The starting design was a nanobody modelled against an SRPBCC family protein from Chloroflexota, with all three CDRs touching the target. The structures were predictions, and every change in binding was a computational model's estimate rather than a measurement.

Target sequence: MAGTISASETIDRPADEVWAVLTDWPNAVHWMNGIESMSIDGETVEGARVHFFTRGRDRESVVVRCEPGRSVTLRSQQGGVTADYRYSIEQAAESSCVVRLEAECQFTGLQYLLLGPLIRFAIRRTDGGQIAALKRMIEEGG

Starting nanobody: QVQLVESGGGLVQAEGSLRLSCLVSGDVSSLFFVGWYRQAPGKQREFVARIVGNNVKRYADSVRGRFTISKDNSKKTLYLQMGSLQPEDTAVYYCRLYYGEDYWGQGTQVTVSS

Structure prediction before any mutation:
Amino acid sequence: MAGTISASETIDRPADEVWAVLTDWPNAVHWMNGIESMSIDGETVEGARVHFFTRGRDRESVVVRCEPGRSVTLRSQQGGVTADYRYSIEQAAESSCVVRLEAECQFTGLQYLLLGPLIRFAIRRTDGGQIAALKRMIEEGG
Amino acid sequence: QVQLVESGGGLVQAEGSLRLSCLVSGDVSSLFFVGWYRQAPGKQREFVARIVGNNVKRYADSVRGRFTISKDNSKKTLYLQMGSLQPEDTAVYYCRLYYGEDYWGQGTQVTVSS
Repeated sequence: MAGTISASETIDRPADEVWAVLTDWPNAVHWMNGIESMSIDGETVEGARVHFFTRGRDRESVVVRCEPGRSVTLRSQQGGVTADYRYSIEQAAESSCVVRLEAECQFTGLQYLLLGPLIRFAIRRTDGGQIAALKRMIEEGG
Repeated sequence: QVQLVESGGGLVQAEGSLRLSCLVSGDVSSLFFVGWYRQAPGKQREFVARIVGNNVKRYADSVRGRFTISKDNSKKTLYLQMGSLQPEDTAVYYCRLYYGEDYWGQGTQVTVSS
């Protein structure tokens, strides 16, 4: 359940710059593996819909929690699988911060007793390196 | 291929103003990591100003309050409004875009006479 992904990085940039990069969803293609395009309807606020194209399919997630400048949680639901991706930023020093990704899956339905571990593995393999990629992009870009 | 072309440089007297433009062409969907750098004769290239993401702006201490960076994503153009120019601002000014990798323009000369 908890802990499908638990990743963090210290990024040598101010938290507001990191937040700007994190929430500029169209540029997620440069740091999220397998994302071919991504966009959000309006501002990054609770209830906003995030659209993305991955592995030949259109997908959606919803911002279910947003603390501007500090955290945002995206929820995707497909069938009996709900995946929450919580991104958070904690100021460390004037020009550095710690960025975290906590990803969790919840399953509904007996078929996921067997498929759940495989789904968690696939998510971890695909998305487990996101924060390291984000760090590289920000520090090379800024 | 992505190309950056600066324009708007020239000769101006101290306390004058100039507005630089940088047109980005090629397969670029947004001006996400963009900025201005400058290089005076005999010196290393130095940071002037940047925009990160939507509108997070940063300036070198030497230009804060005098220069304003802005962009227009629909025109794929980055701007630098330079005011209260001093002879120390004399340099070749370069625009930079990071889009998977670094892209630089060829530069535009700004010369400030006293």

Residues were numbered sequentially along each chain. In CDR1, Phe32 lay against target Val21, Asp24 and Asn27, while Phe33 covered target Val21, Met137, Ile138 and the terminal Gly141 and Gly142. In CDR2, Val52 and Val56 rested on target Glu17, and Arg50 and Arg58 formed salt bridges to it, with Arg58 also pairing with target Asp16. In CDR3, Arg96 and Tyr98 hydrogen-bonded to the target around Glu140.

The first candidate combined F33N and R50K, and it ranked worse than the start. No reliable pose emerged. Asparagine offered little to the nonpolar patch under Phe33, and lysine kept the charge of Arg50 but lacked the guanidinium group that could engage both target Glu17 and the Gly142 backbone. Either loss could have mattered.

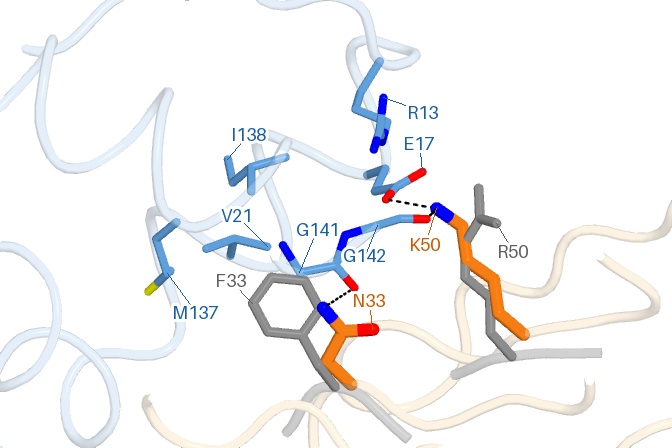
R50K and F33N near target Arg13, Glu17, Val21, Met137 and Gly142, with old side chains gray, new ones orange and target residues blue. These views use one predicted model apiece and draw its polar contacts as dashes; the text goes by what most predictions agree on, which may be fewer bonds.

With F33L and D102A, predicted affinity rose. Leu33 kept only target Met137 from the broad footprint of the old ring. Binder Phe32 left target Val21 and reached His30, which also gained a hydrogen bond from the backbone of binder Gly100. CDR3 position 102 made no lasting contact before or after. The smaller hydrophobic side chain may have let the loops resettle, although the two replacements were never separated. This became the running best.

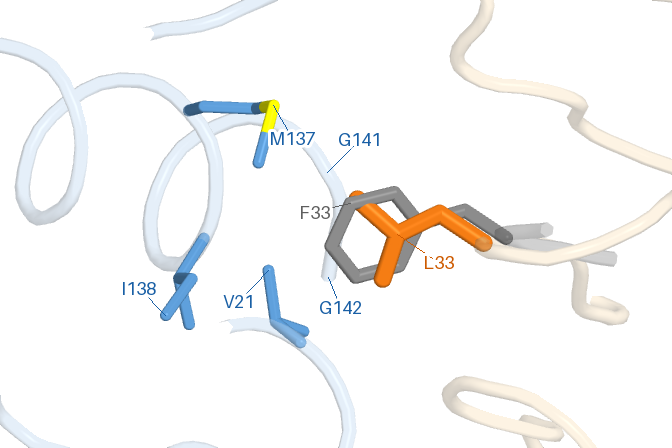
F33L beside target Val21, Met137, Ile138, Gly141 and Gly142.

S30Y with Y98D was predicted to weaken binding sharply, and the complex could not be placed with confidence. Ser30 in CDR1 had hydrogen-bonded to target Asn27, a role that a bulky tyrosine might not fill. Tyr98 had covered target Met137 and Gly141, and aspartate exchanged that ring for a negative charge near target Glu140.

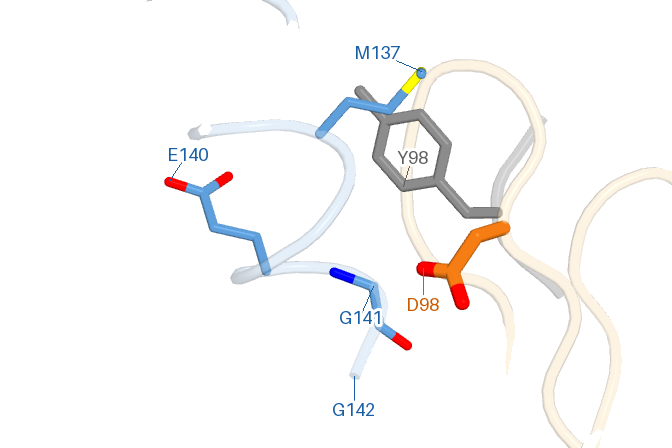
Y98D beside target Met137, Glu140, Gly141 and Gly142.

The candidate carrying F32M and G100R ranked far worse, also without a dependable pose. Phe32 had spanned target Asn27, His30 and Met137, and flexible methionine may have been a poor substitute for its flat ring. Arginine at 100 added bulk and charge where the CDR3 backbone had bonded to target His30.

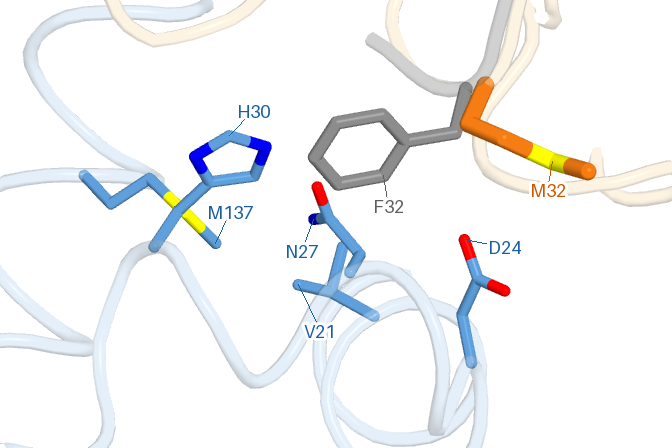
F32M among target Val21, Asp24, Asn27, His30 and Met137.

N54G left predicted affinity essentially unchanged. Asn54 in CDR2 had no persistent partner, and the glycine only grazed target Asp24, so little was exchanged at the interface. The running best kept its asparagine.

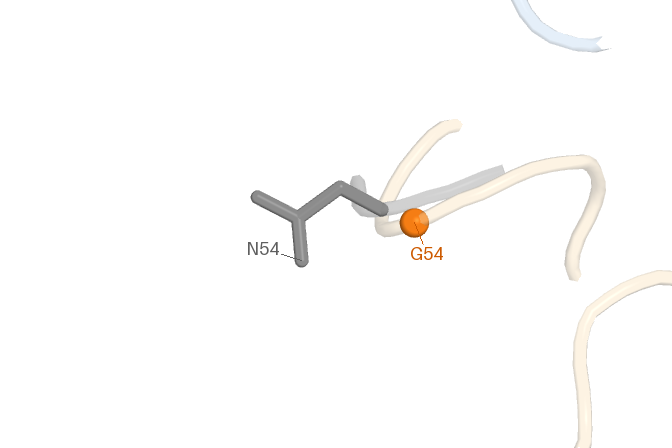
N54G, with no target residue close enough to be drawn.

Predicted affinity fell steeply for F32L with G53A, and the model settled on no convincing arrangement. Leucine preserved the hydrophobicity of position 32 but not its aromatic face. Gly53 in CDR2 had just brushed target Ala20 and Asp24, so an added methyl group might have crowded them or restricted the loop.

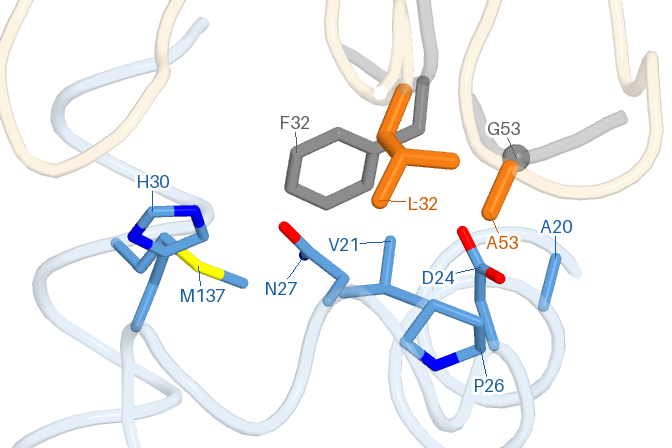
F32L and G53A near target Ala20, Val21, Asp24, Asn27, His30 and Met137.

F32I and G100D together ranked worse. Ile32 sat against target Val21, Asp24 and Asn27, without the phenylalanine's reach to His30 and Met137. Asp100 only skimmed target His30, where glycine had made a backbone hydrogen bond. Binder Arg96 and Tyr98 gained hydrogen bonds to target Gly141 and Glu140, respectively, but binder Ser30 and Arg50 lost theirs to Asn27 and Gly142. The contacts near His30 seemed worth more than those gained.

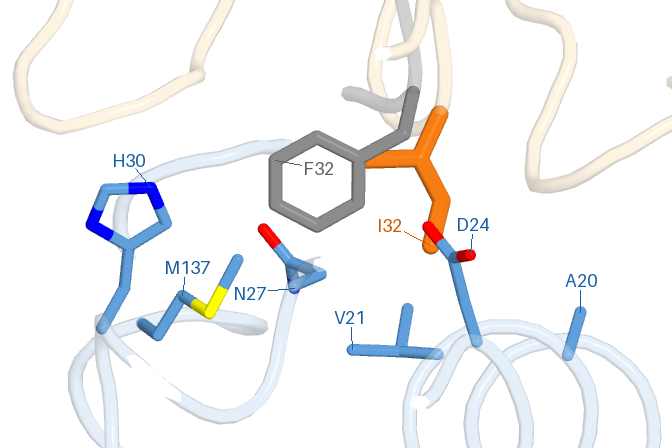
F32I among target Ala20, Val21, Asp24, Asn27, His30 and Met137.

Pairing F32R with R58Y was predicted to weaken binding greatly, and no trustworthy pose was found. The first replacement brought a charge to the partly nonpolar site of Phe32. The second removed one from Arg58, which had lain along target Pro14 and Glu17 and formed a salt bridge with the latter, something tyrosine could not do.

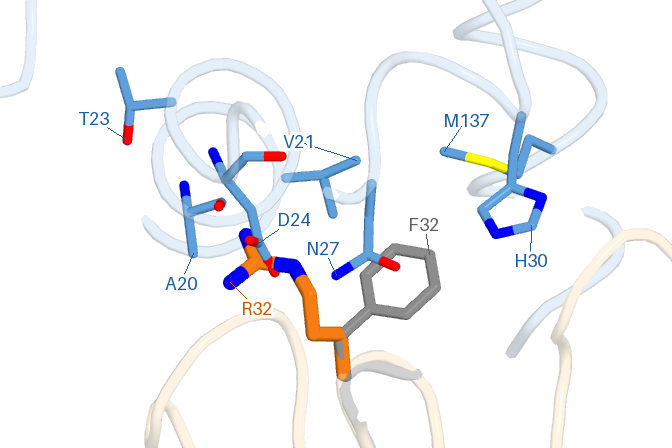
F32R near target Val21, Asp24, Asn27, His30 and Met137, with the variant laid onto the earlier design's pose.

F32N with N54G ranked far below the running best, its placement unresolved. Since N54G alone had been neutral in this background, suspicion fell mainly on F32N. A short polar amide probably could not cover target Asn27, His30 and Met137 as the ring had.

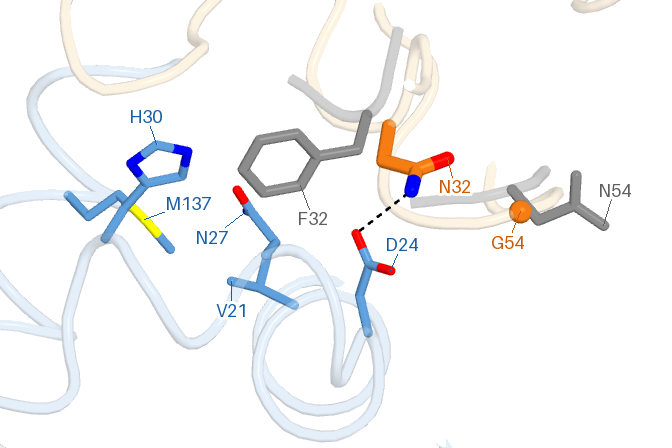
F32N and N54G, shown with target Val21, Asp24, Asn27, His30 and Met137.

V52H with R96T was predicted to strengthen binding. Val52 had simply leaned on target Glu17, whereas histidine hydrogen-bonded to it and also reached Ala20, a plausible fit for a polar ring beside an acidic helix face. Thr96 gave up the arginine's bond to the target Glu140 backbone and its contact with Gly141, and rested against Gly142. That terminal glycine also gained a backbone hydrogen bond with binder Leu33 and a contact with framework Tyr37, while binder Phe32 regained target Val21. The shorter side chain at 96 may have made room for the target's tail, but the credit belonged to the pair. Both replacements entered the running best.

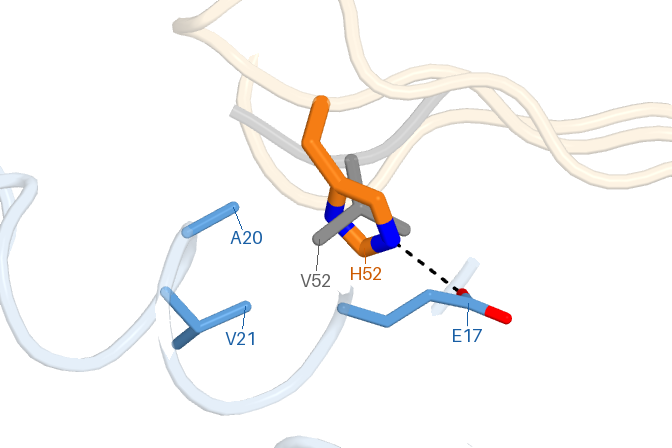
V52H beside target Glu17, Ala20 and Val21.

N54G was then tried on this new background, and predicted affinity fell a long way. Neither asparagine nor glycine held a steady contact. However, binder Phe32 lost target Val21 and Asp24, and binder Leu33 lost its backbone bond to target Gly142, while binder His52 picked up Val21. The effect was apparently indirect, perhaps because a more flexible CDR2 mattered once His52 and Thr96 were present.

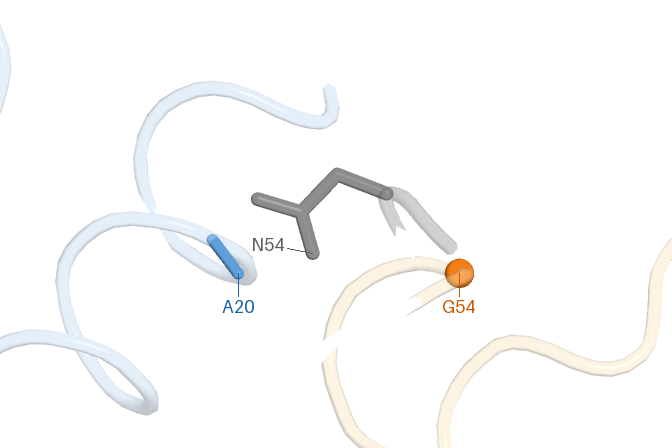
N54G with target Ala20.

Y99H ranked better and became the running best. Tyr99 in CDR3 had rested against target His30, the smaller histidine hardly reached it, and binder Tyr98 lost its contact with target Gly141. These contacts did not explain the gain.

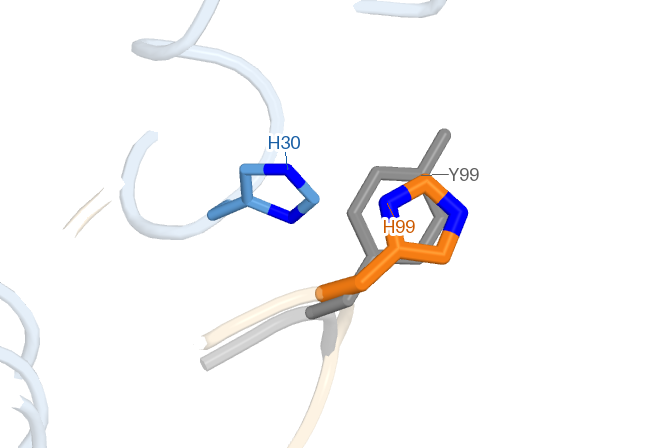
Y99H beside target His30.

F32L on its own brought a large fall in predicted affinity and left the pose uncertain. Phe32 had by then bridged target Val21, Asp24, Asn27, His30 and Met137. With no accompanying replacement, this was the clearest evidence that hydrophobicity alone was insufficient here, and that the ring's size and shape probably mattered.

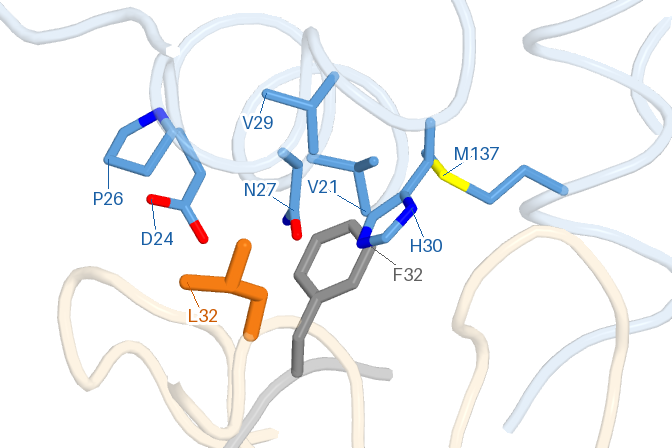
F32L among target Val21, Asp24, Asn27, His30 and Met137.

H52K ranked much worse, with no credible binding geometry. Lysine could in principle have paired with target Glu17, but it lacked the compact ring with which His52 both bonded to that residue and covered Ala20. It also added positive charge near binder Arg50 and Arg58, which already engaged the same glutamate.

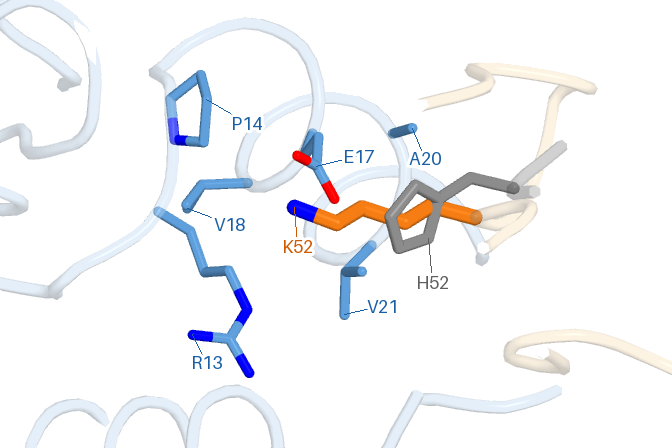
H52K near target Arg13, Glu17, Ala20 and Val21, with the variant laid onto the earlier design's pose.

F32Y with V34L was predicted to weaken binding severely, and the model could not position the binder reliably. Tyrosine kept the ring at 32 but added a hydroxyl that the site may not have accommodated. Val34 in CDR1 had only a glancing contact with target Gly142, and the larger leucine could have disturbed the nanobody's own packing. The two effects could not be told apart.

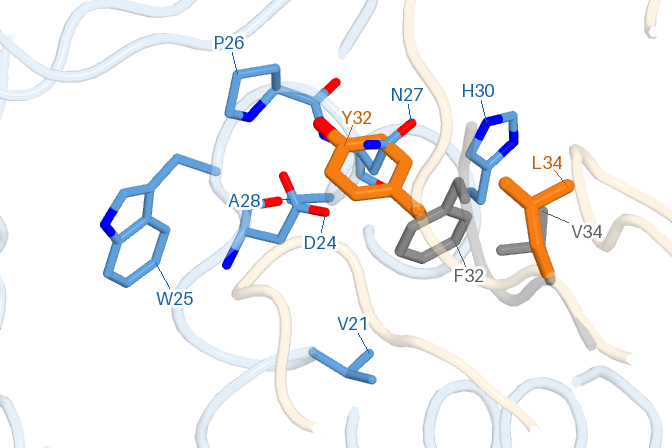
F32Y and V34L near target Val21, Asp24, Asn27 and His30, with the variant laid onto the earlier design's pose.

The best design overall carried F33L, V52H, R96T, Y99H and D102A. It ranked far better than the start, and its interface was predicted with confidence.

Final nanobody: QVQLVESGGGLVQAEGSLRLSCLVSGDVSSLFLVGWYRQAPGKQREFVARIHGNNVKRYADSVRGRFTISKDNSKKTLYLQMGSLQPEDTAVYYCTLYHGEAYWGQGTQVTVSS

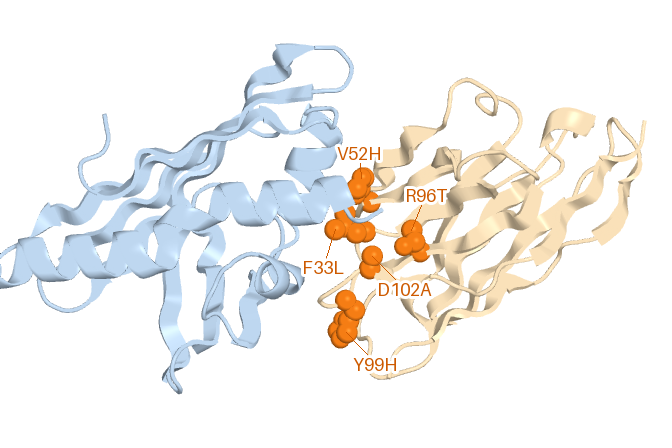
The whole final complex, with the target pale blue, the binder pale orange and side chains that differ from the start as orange spheres.

The predictions favored a binder with phenylalanine at 32, spanning the target from Val21 and Asp24 to Asn27, His30 and Met137. Binder Ser30 added a hydrogen bond to target Asn27, while hydrophobic Leu33 and aromatic Tyr98 shared target Met137. At the acidic helix, the favored arrangement was binder Arg50 and Arg58 for salt bridges to target Glu17, with Arg58 also reaching Asp16, histidine at 52 for a hydrogen bond and close fit, and Val56 for nonpolar contact. The target's terminal Gly142 was held by hydrogen bonds from binder Leu33, Tyr37 and Arg50, with a short threonine at 96 alongside.

The clearest things to avoid were leucine at binder position 32, lysine at 52, and glycine at 54 once His52 and Thr96 were in place. Every other candidate that replaced Phe32 also ranked worse, as did those that altered Ser30, Val34, Arg50, Gly53, Arg58, Tyr98 or Gly100, although those warnings came only from paired replacements.